Interviewer: The target is the exodeoxyribonuclease 7 small subunit from Anaerolineaceae: MTKKTTAITQTPVEELSYEQAYAELDGIVALLEQEQTDLEATIGWFERGQALAKHCQQLLDQAELRIRTLGGELPEDKSDDV

The starting binder is: SSKEALEILSELRQMLLQRLEELAELARKVLEENASNPEVAEELKEIIKSMEEHIESMKKSIEEIKRILSQ

Folding the sequences together gives this model.
């Protein structure tokens, strides 16, 4: 059962869509800019923000593969000599 | 510090925007090369539209955050 996801959540990052992960990253950036009274919270939000950004990058890699596949390029794991 | 964290995350977000812009351009090129295949073209048009909407949203979000910081 998937927990409800919003802009800033405790949802495992790998369960988020690109849009959800980006929105949460954006929310974390805004939080860090406005209210920063707790060092432990800042560290936690920073670590989550980095994980969100990495997840977004992975989803973009997947989107690139899909685009290239639609264009007739096949993913090849044998770029090495055969 | 919290300012270093902000700078790092803001830069990562900007890199995501740049990468998404590059992928949207790639998708447009692939669409042009495959416009005669209706199933491929339809999916690429949907991908491009979604990517362009996300790009615009990300740019507006970055601008809004800068506006808030200057309050």
């Amino acid at each position: 059962m998937t927990k409800k996801t919003t802009a800033i959540t405790q949802t495992p990052v790998e369960e988020l869509s690109y849009e959800q992960a980006y929105a949460e990253l954006d929310g974390i950036v805004a939080l860090l800019e406005q209210e920063q009274t707790d060092l432990e919270a800042t560290i936690g939000w920073f670590e989550r923000g980095q994980a969100l950004a990495k997840h977004c990058q992975q989803l973009l890699d997947q989107a690139e593969l899909r685009i290239r596949t639609l264009g007739g390029e096949l993913p090849e794991d044998k770029s090495d000599d055969v | 510090s919290s300012k270093e964290a902000l700078e790092i995350l803001s830069e990562l977000r900007q890199m995501l925007l740049q990468r998404l812009e590059e992928l949207a351009e790639l998708a447009r090129k692939v669409l042009e090369e495959n416009a005669s295949n209706p199933e491929v073209a339809e999916e690429l048009k949907e991908i491009i539209k979604s990517m362009e909407e996300h790009i615009e949203s990300m740019k507006k979000s970055i601008e809004e955050i800068k506006r808030i910081l200057s309050q």

Designer: Every structure and outcome here is computed, with no experiment behind it.

Interviewer: The first swap is binder arginine 13 to isoleucine. The arginine touches the target's Tyr22, Leu25 and Val29 and forms a salt bridge with Asp26. Is affinity likely to rise or fall?

Designer: It is predicted to rise, making this the best design so far. Isoleucine keeps only Tyr22 and Leu25. A compact hydrophobic side chain probably suits that patch well enough to outweigh the lost bridge.

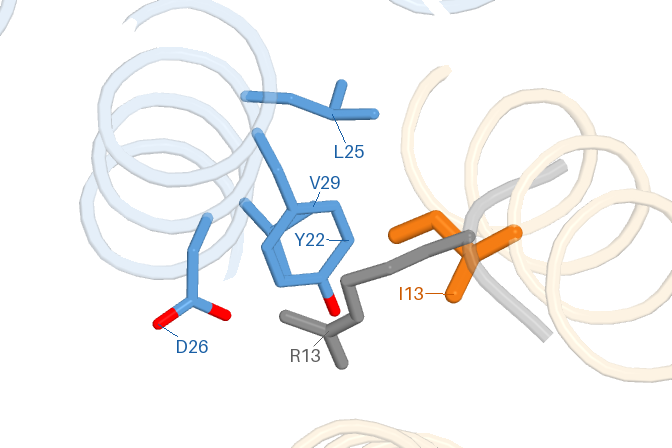
Arginine 13 to isoleucine near the target's Tyr22, Leu25, Asp26 and Val29, with the old side chain gray, the new one orange and target residues blue. In every panel, a dashed line is a polar contact in that particular model; the text goes by what most predictions agree on, which may be fewer bonds.

Interviewer: Next come serine 2 to alanine and arginine 19 to glutamine. Ser2 touches the target's Gln36; Arg19 touches its Leu60 and bridges to Asp61 and Glu64. True or false: this binds about as well as the best design so far?

Designer: False; predicted binding is worse. Ala2 only grazes the target, and Gln19 trades its salt bridges for a hydrogen bond to Asp61. Losing positive charge beside those acids may be the cost, though neither swap is isolated.

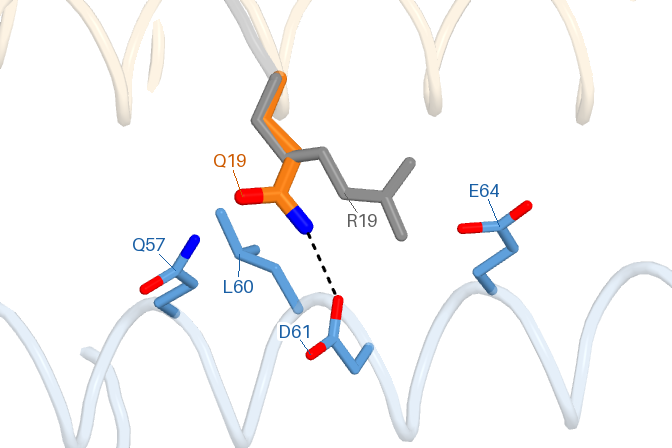
Arginine 19 to glutamine near the target's Leu60, Asp61 and Glu64.

Interviewer: Take alanine 5 and isoleucine 8 to tryptophan, with glutamate 43 and histidine 54 to isoleucine. The first two touch the target's Phe46, Glu43 its Arg66 and Leu70, and His54 its Tyr18 and Glu19. Is affinity lost?

Designer: Yes, the predicted loss is large. The tryptophans add the target's Thr42 and Gln50, while the isoleucines give up Arg66 and Glu19. Two bulky rings may crowd the area around Phe46, but the blame could be shared.

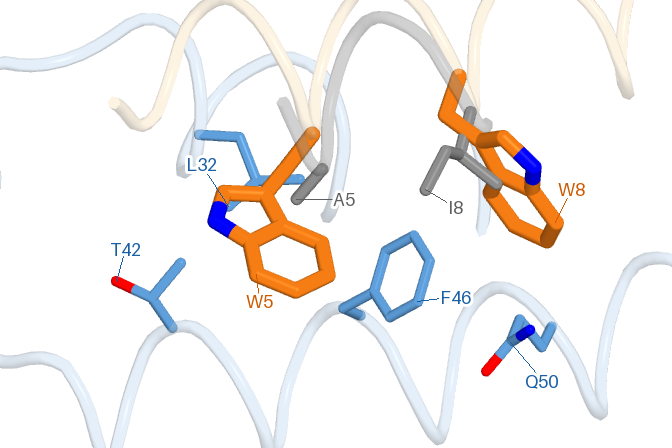
Alanine 5 and isoleucine 8 to tryptophan near the target's Thr42, Phe46 and Gln50.

Interviewer: Do leucine 26 to glutamate and histidine 54 to asparagine weaken or strengthen binding? Leu26 lies against the target's Ile67 and Arg68, His54 against its Tyr18 and Glu19.

Designer: Neither; predicted binding is steady, so we keep neither. The binder's Glu26 bridges to Arg68 but approaches the target's Glu64, so attraction and repulsion may cancel. Asn54 retains Tyr18.

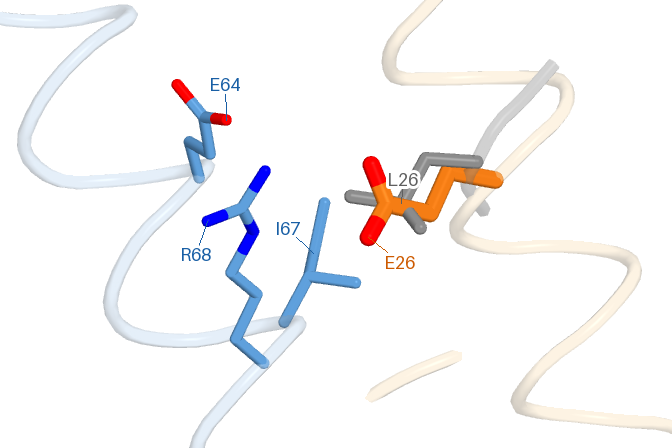
Leucine 26 to glutamate near the target's Glu64, Ile67 and Arg68.

Interviewer: Are glutamate 46 to arginine and serine 57 to glutamate an upgrade or a downgrade? Neither original residue steadily touches the target.

Designer: A predicted upgrade, and both carry forward. Neither replacement makes steady contact either, so the contacts don't explain it.

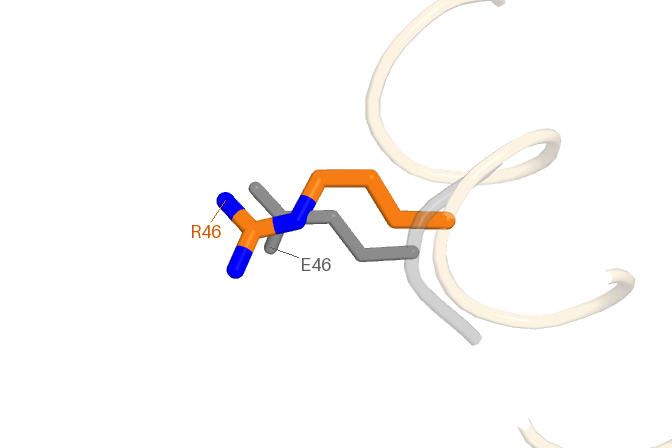
Glutamate 46 to arginine, with no target residue close enough to draw.

Interviewer: Assess methionine 15 to lysine, isoleucine 47 to methionine, methionine 58 to alanine and glutamate 64 to arginine. Met15 has no steady contact, Ile47 grazes the target's Ile67 and Leu70, Met58 touches its Tyr22, and the binder's Glu64 sits near its Glu33.

Designer: Affinity is predicted to rise, and all four join the best design so far. Met47 nestles against the target's Ala63, Arg66 and Ile67, while Arg64 bridges to its Asp26 and Glu33. Lys15 and Ala58 make only glancing contact. Fuller packing and relief of charge repulsion are plausible reasons, though no swap earns the credit alone.

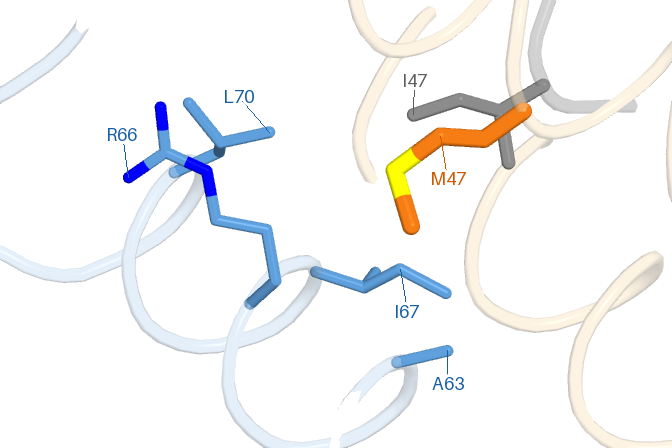
Isoleucine 47 to methionine near the target's Ala63, Arg66, Ile67 and Leu70.

Interviewer: Consider histidine 54 to asparagine with isoleucine 68 to phenylalanine. His54 touches the target's Tyr18 and now hydrogen-bonds to its Glu19; Ile68 touches its Glu33. True or false: binding stays about equal?

Designer: True, as predicted, so both are set aside. Phe68 keeps Glu33, and Asn54 keeps only Tyr18, suggesting the hydrogen bond is dispensable.

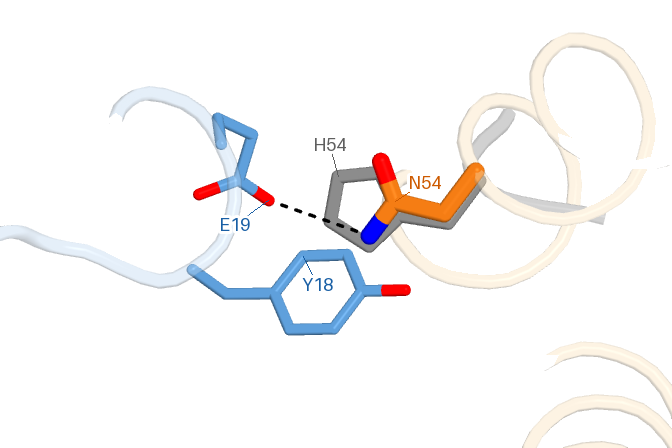
Histidine 54 to asparagine near the target's Tyr18 and Glu19.

Interviewer: Do histidine 54 to arginine and lysine 60 to arginine cost affinity? His54 has those same partners, and Lys60 has no steady one.

Designer: No, predicted affinity is preserved, and our design stays unchanged. Arg54 bridges to the target's Glu19, but the binder's Arg64 loses its bridge to Asp26, perhaps an even trade. Arg60 stays clear.

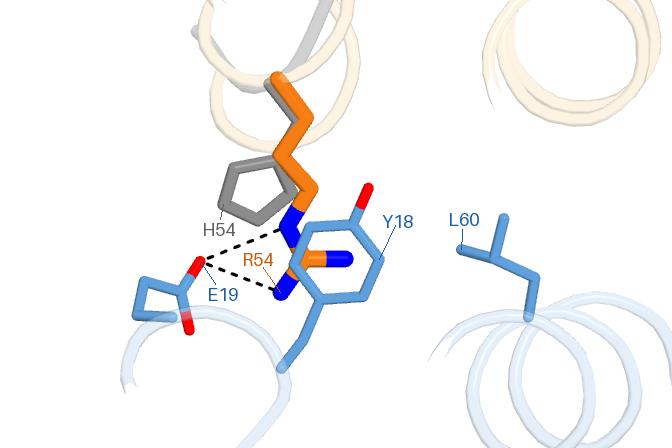
Histidine 54 to arginine near the target's Tyr18 and Glu19.

Interviewer: Try alanine 5 to proline, valine 30 to isoleucine, arginine 64 to asparagine and isoleucine 65 to lysine. In order, the originals contact the target's Phe46, Ile67, the Asp26 and Glu33 pair, and Val29. Weaker or stronger?

Designer: Weaker in the prediction, so we drop them. Pro5 adds the target's Thr42, Ile30 adds Gly71, and Lys65 bridges to Asp26, while Asn64 loses contact. Proline may unsettle the first helix, but the cause isn't isolated.

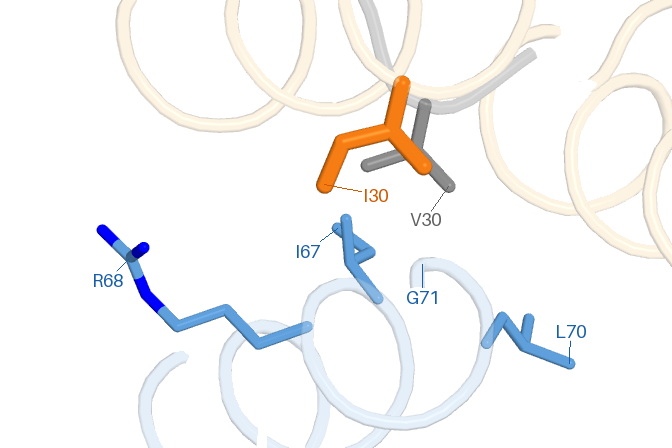
Valine 30 to isoleucine near the target's Ile67 and Gly71.

Interviewer: Now take leucine 12 to tyrosine, lysine 15 to glutamate, glutamate 43 to lysine and glutamate 57 to arginine. Leu12 touches the target's Gln50 and Ala53, Lys15 grazes its Gln57, Glu43 bridges to its Arg66, and Glu57 now touches its Tyr22. Upgrade or downgrade?

Designer: A predicted sideways move, not adopted. Tyr12 hydrogen-bonds to Gln50, Glu15 still only grazes, and Arg57 bridges to the target's Asp26. Lys43 faces a like charge in Arg66, which may offset the gains.

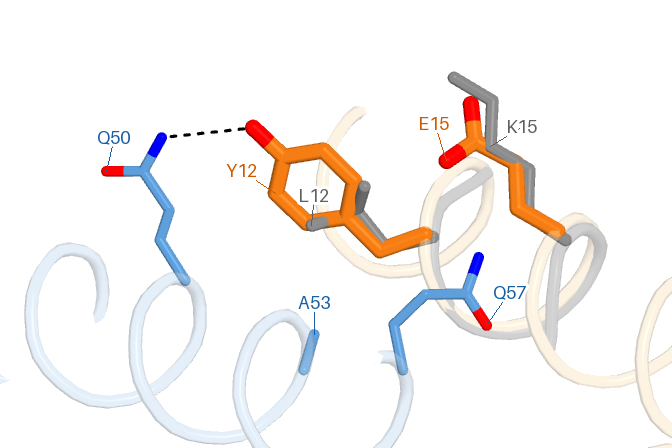
Leucine 12 to tyrosine and lysine 15 to glutamate near the target's Gln50, Ala53 and Gln57.

Interviewer: Assess isoleucine 8 to glutamine, leucine 23 to isoleucine, leucine 26 to histidine and glutamate 39 to glycine. Ile8 touches the target's Phe46, Leu23 its Leu60 and Glu64, and Leu26 its Ile67 and Arg68. Glu39 has no steady partner.

Designer: Predicted affinity holds, and none is kept. The replacements retain those partners, which may be why. His26 adds a hydrogen bond to the target's Glu73, while the binder's Arg19 loses its bridge to Glu64.

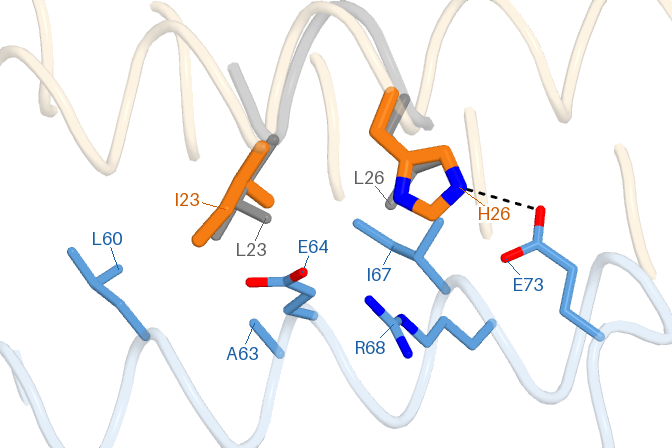
Leucine 26 to histidine and leucine 23 to isoleucine near the target's Leu60, Glu64, Ile67, Arg68 and Glu73.

Interviewer: Leucine 9 to isoleucine comes with glutamate 43 to lysine. Leu9 touches the target's Leu25, Val29, Phe46, Gly49 and Gln50; Glu43 its Arg66 and Leu70. True or false: binding is about equal?

Designer: True in the prediction, and we keep the originals. Ile9 retains only Phe46, and Lys43 only Leu70. The contacts don't explain why those losses cost so little.

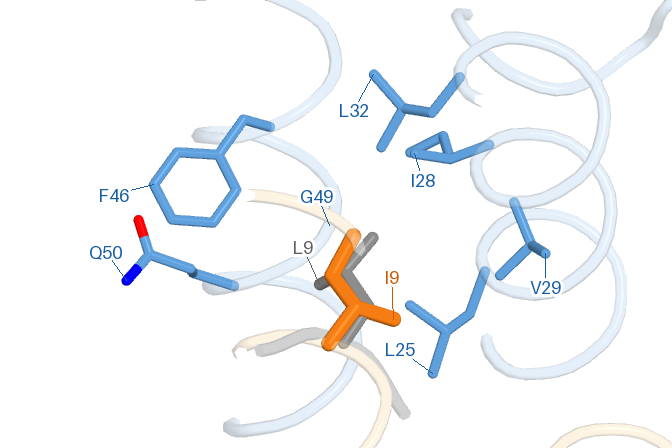
Leucine 9 to isoleucine near the target's Leu25, Val29, Phe46, Gly49 and Gln50.

Interviewer: Does arginine 64 to glutamine alone lose affinity? The arginine bridges to the target's Asp26 and Glu33.

Designer: No, predicted affinity is preserved, and arginine stays. Gln64 just hydrogen-bonds to Glu33. The bridges seem optional, so their loss probably doesn't explain the asparagine variant's decline. Avoiding negative charge here may matter more.

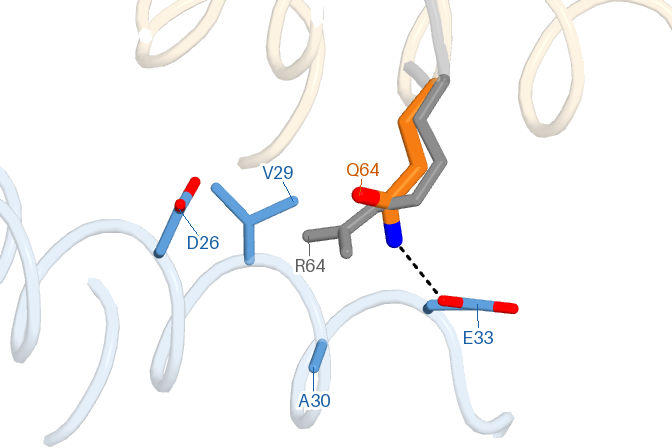
Arginine 64 to glutamine near the target's Asp26 and Glu33.

Interviewer: Consider leucine 23 to glutamine, arginine 46 to isoleucine, serine 61 to proline and arginine 64 to phenylalanine. Leu23 touches the target's Leu60 and Glu64, Ser61 hydrogen-bonds to its Tyr22 and Asp26, Arg64 has its bridges, and Arg46 has no steady contact. Weaker or stronger?

Designer: Much weaker in the prediction, so all are discarded. Gln23 hydrogen-bonds to Leu60's backbone instead of packing there, and the other three make no steady contact. Proline probably distorts the second helix, and glutamine makes a hydrophobic spot polar, but these effects can't be separated.

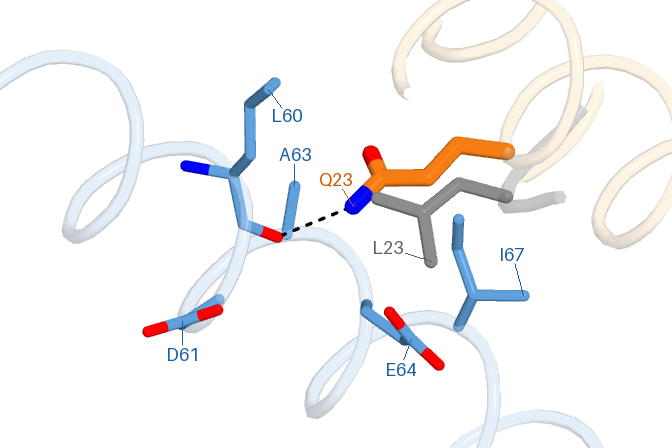
Leucine 23 to glutamine near the target's Leu60 and Glu64.

Interviewer: Next are leucine 12 to arginine, isoleucine 13 to valine, leucine 26 to tyrosine and leucine 44 to isoleucine. Leu12 touches the target's Gln50 and Ala53, Ile13 its Tyr22 and Leu25, Leu26 its Ile67 and Arg68, and Leu44 its Ile67 and Leu70. Upgrade or downgrade?

Designer: Neither, by prediction, so nothing carries forward. Arg12 and Tyr26 hydrogen-bond to the target's Gln50 and Glu73 respectively, while Val13 loses Leu25 and Ile44 loses Ile67. New polar contacts may balance thinner packing.

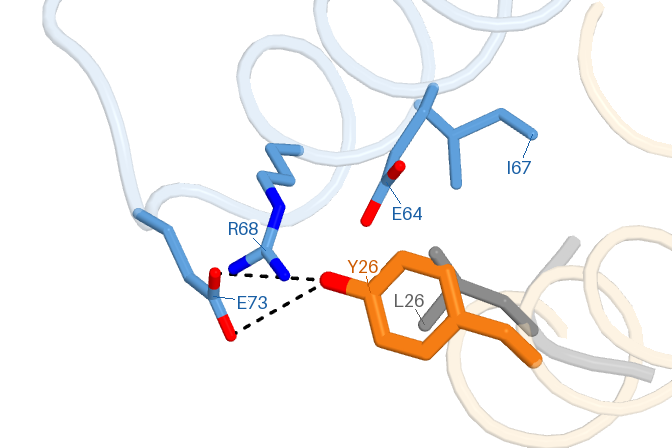
Leucine 26 to tyrosine near the target's Ile67, Arg68 and Glu73.

Interviewer: Assess lysine 15 to glutamine and arginine 19 to lysine. Lys15 grazes the target's Gln57; Arg19 touches its Leu60 and bridges to Asp61 and Glu64.

Designer: Predicted affinity holds, and the originals remain. Both replacements keep those contacts. Given the earlier glutamine at 19, positive charge seems to matter more there than which residue supplies it.

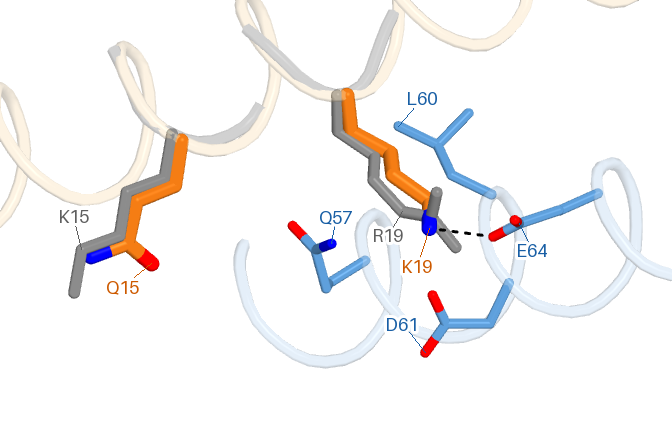
Arginine 19 to lysine and lysine 15 to glutamine near the target's Gln57, Asp61 and Glu64.

Interviewer: Valine 30 to alanine changes a residue resting on the target's Ile67. True or false: binding is about equal?

Designer: True in the prediction; valine stays. Alanine only brushes Ile67 and Gly71, but the binder's Met51 now reaches Ile67, possibly compensating.

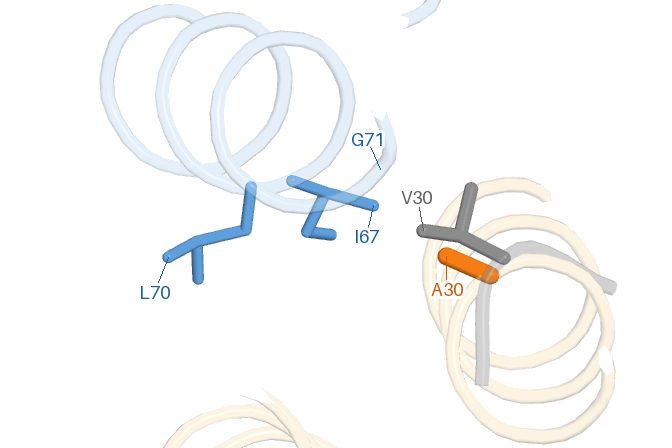
Valine 30 to alanine near the target's Ile67 and Gly71.

Interviewer: Do lysine 15 to asparagine and glutamate 39 to lysine lose affinity? Lys15 grazes the target's Gln57, and Glu39 has no steady contact.

Designer: No, predicted affinity is preserved, and neither is adopted. Asn15 still grazes Gln57 and Lys39 stays clear, so both positions look peripheral.

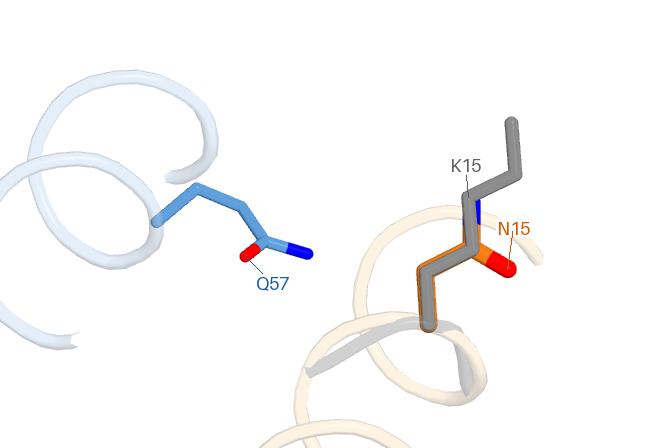
Lysine 15 to asparagine near the target's Gln57.

Interviewer: Which design is best overall?

Designer: The one carrying Ile13, Lys15, Arg46, Met47, Glu57, Ala58 and Arg64. It has a confidently modelled interface and is predicted to bind far better than the start: SSKEALEILSELIQKLLQRLEELAELARKVLEENASNPEVAEELKRMIKSMEEHIEEAKKSIERIKRILSQ

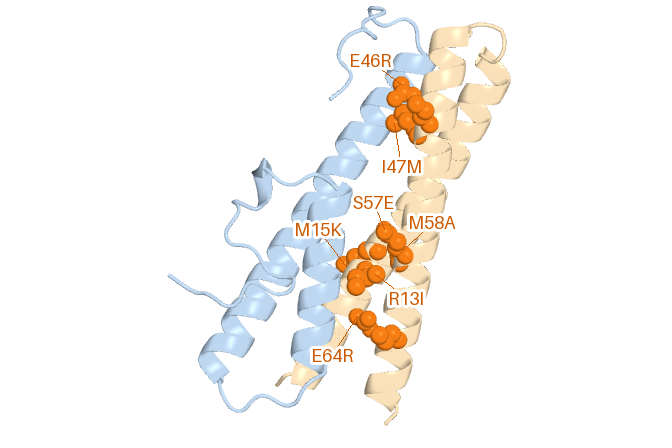
The final complex, with the target pale blue, the binder pale orange and side chains that differ from the start as orange spheres.

Interviewer: What does this target want from a binder?

Designer: The predictions favor a long hydrophobic face. Binder Ala5, Ile8 and Leu9 cover the target's Phe46; Ile13 and Leu16 meet its Tyr22; Leu20 and Leu23 meet its Leu60; and Leu44 and Met47 meet its Ile67. Isoleucine at 13 is the only swap shown to help on its own.

Around that face, they favor a positive residue at binder 19 for the target's Asp61 and Glu64, and arginine or glutamine at binder 64 for its Glu33. Ser61 hydrogen-bonds to the target's Tyr22 and Asp26. Binder positions 12, 15, 26, 30 and 39 look tolerant.

They argue against prolines in the helices, paired tryptophans at 5 and 8, and glutamine at 19 or 23, though each warning comes from a variant with several swaps. Extra hydrogen bonds or salt bridges often leave predicted binding unchanged.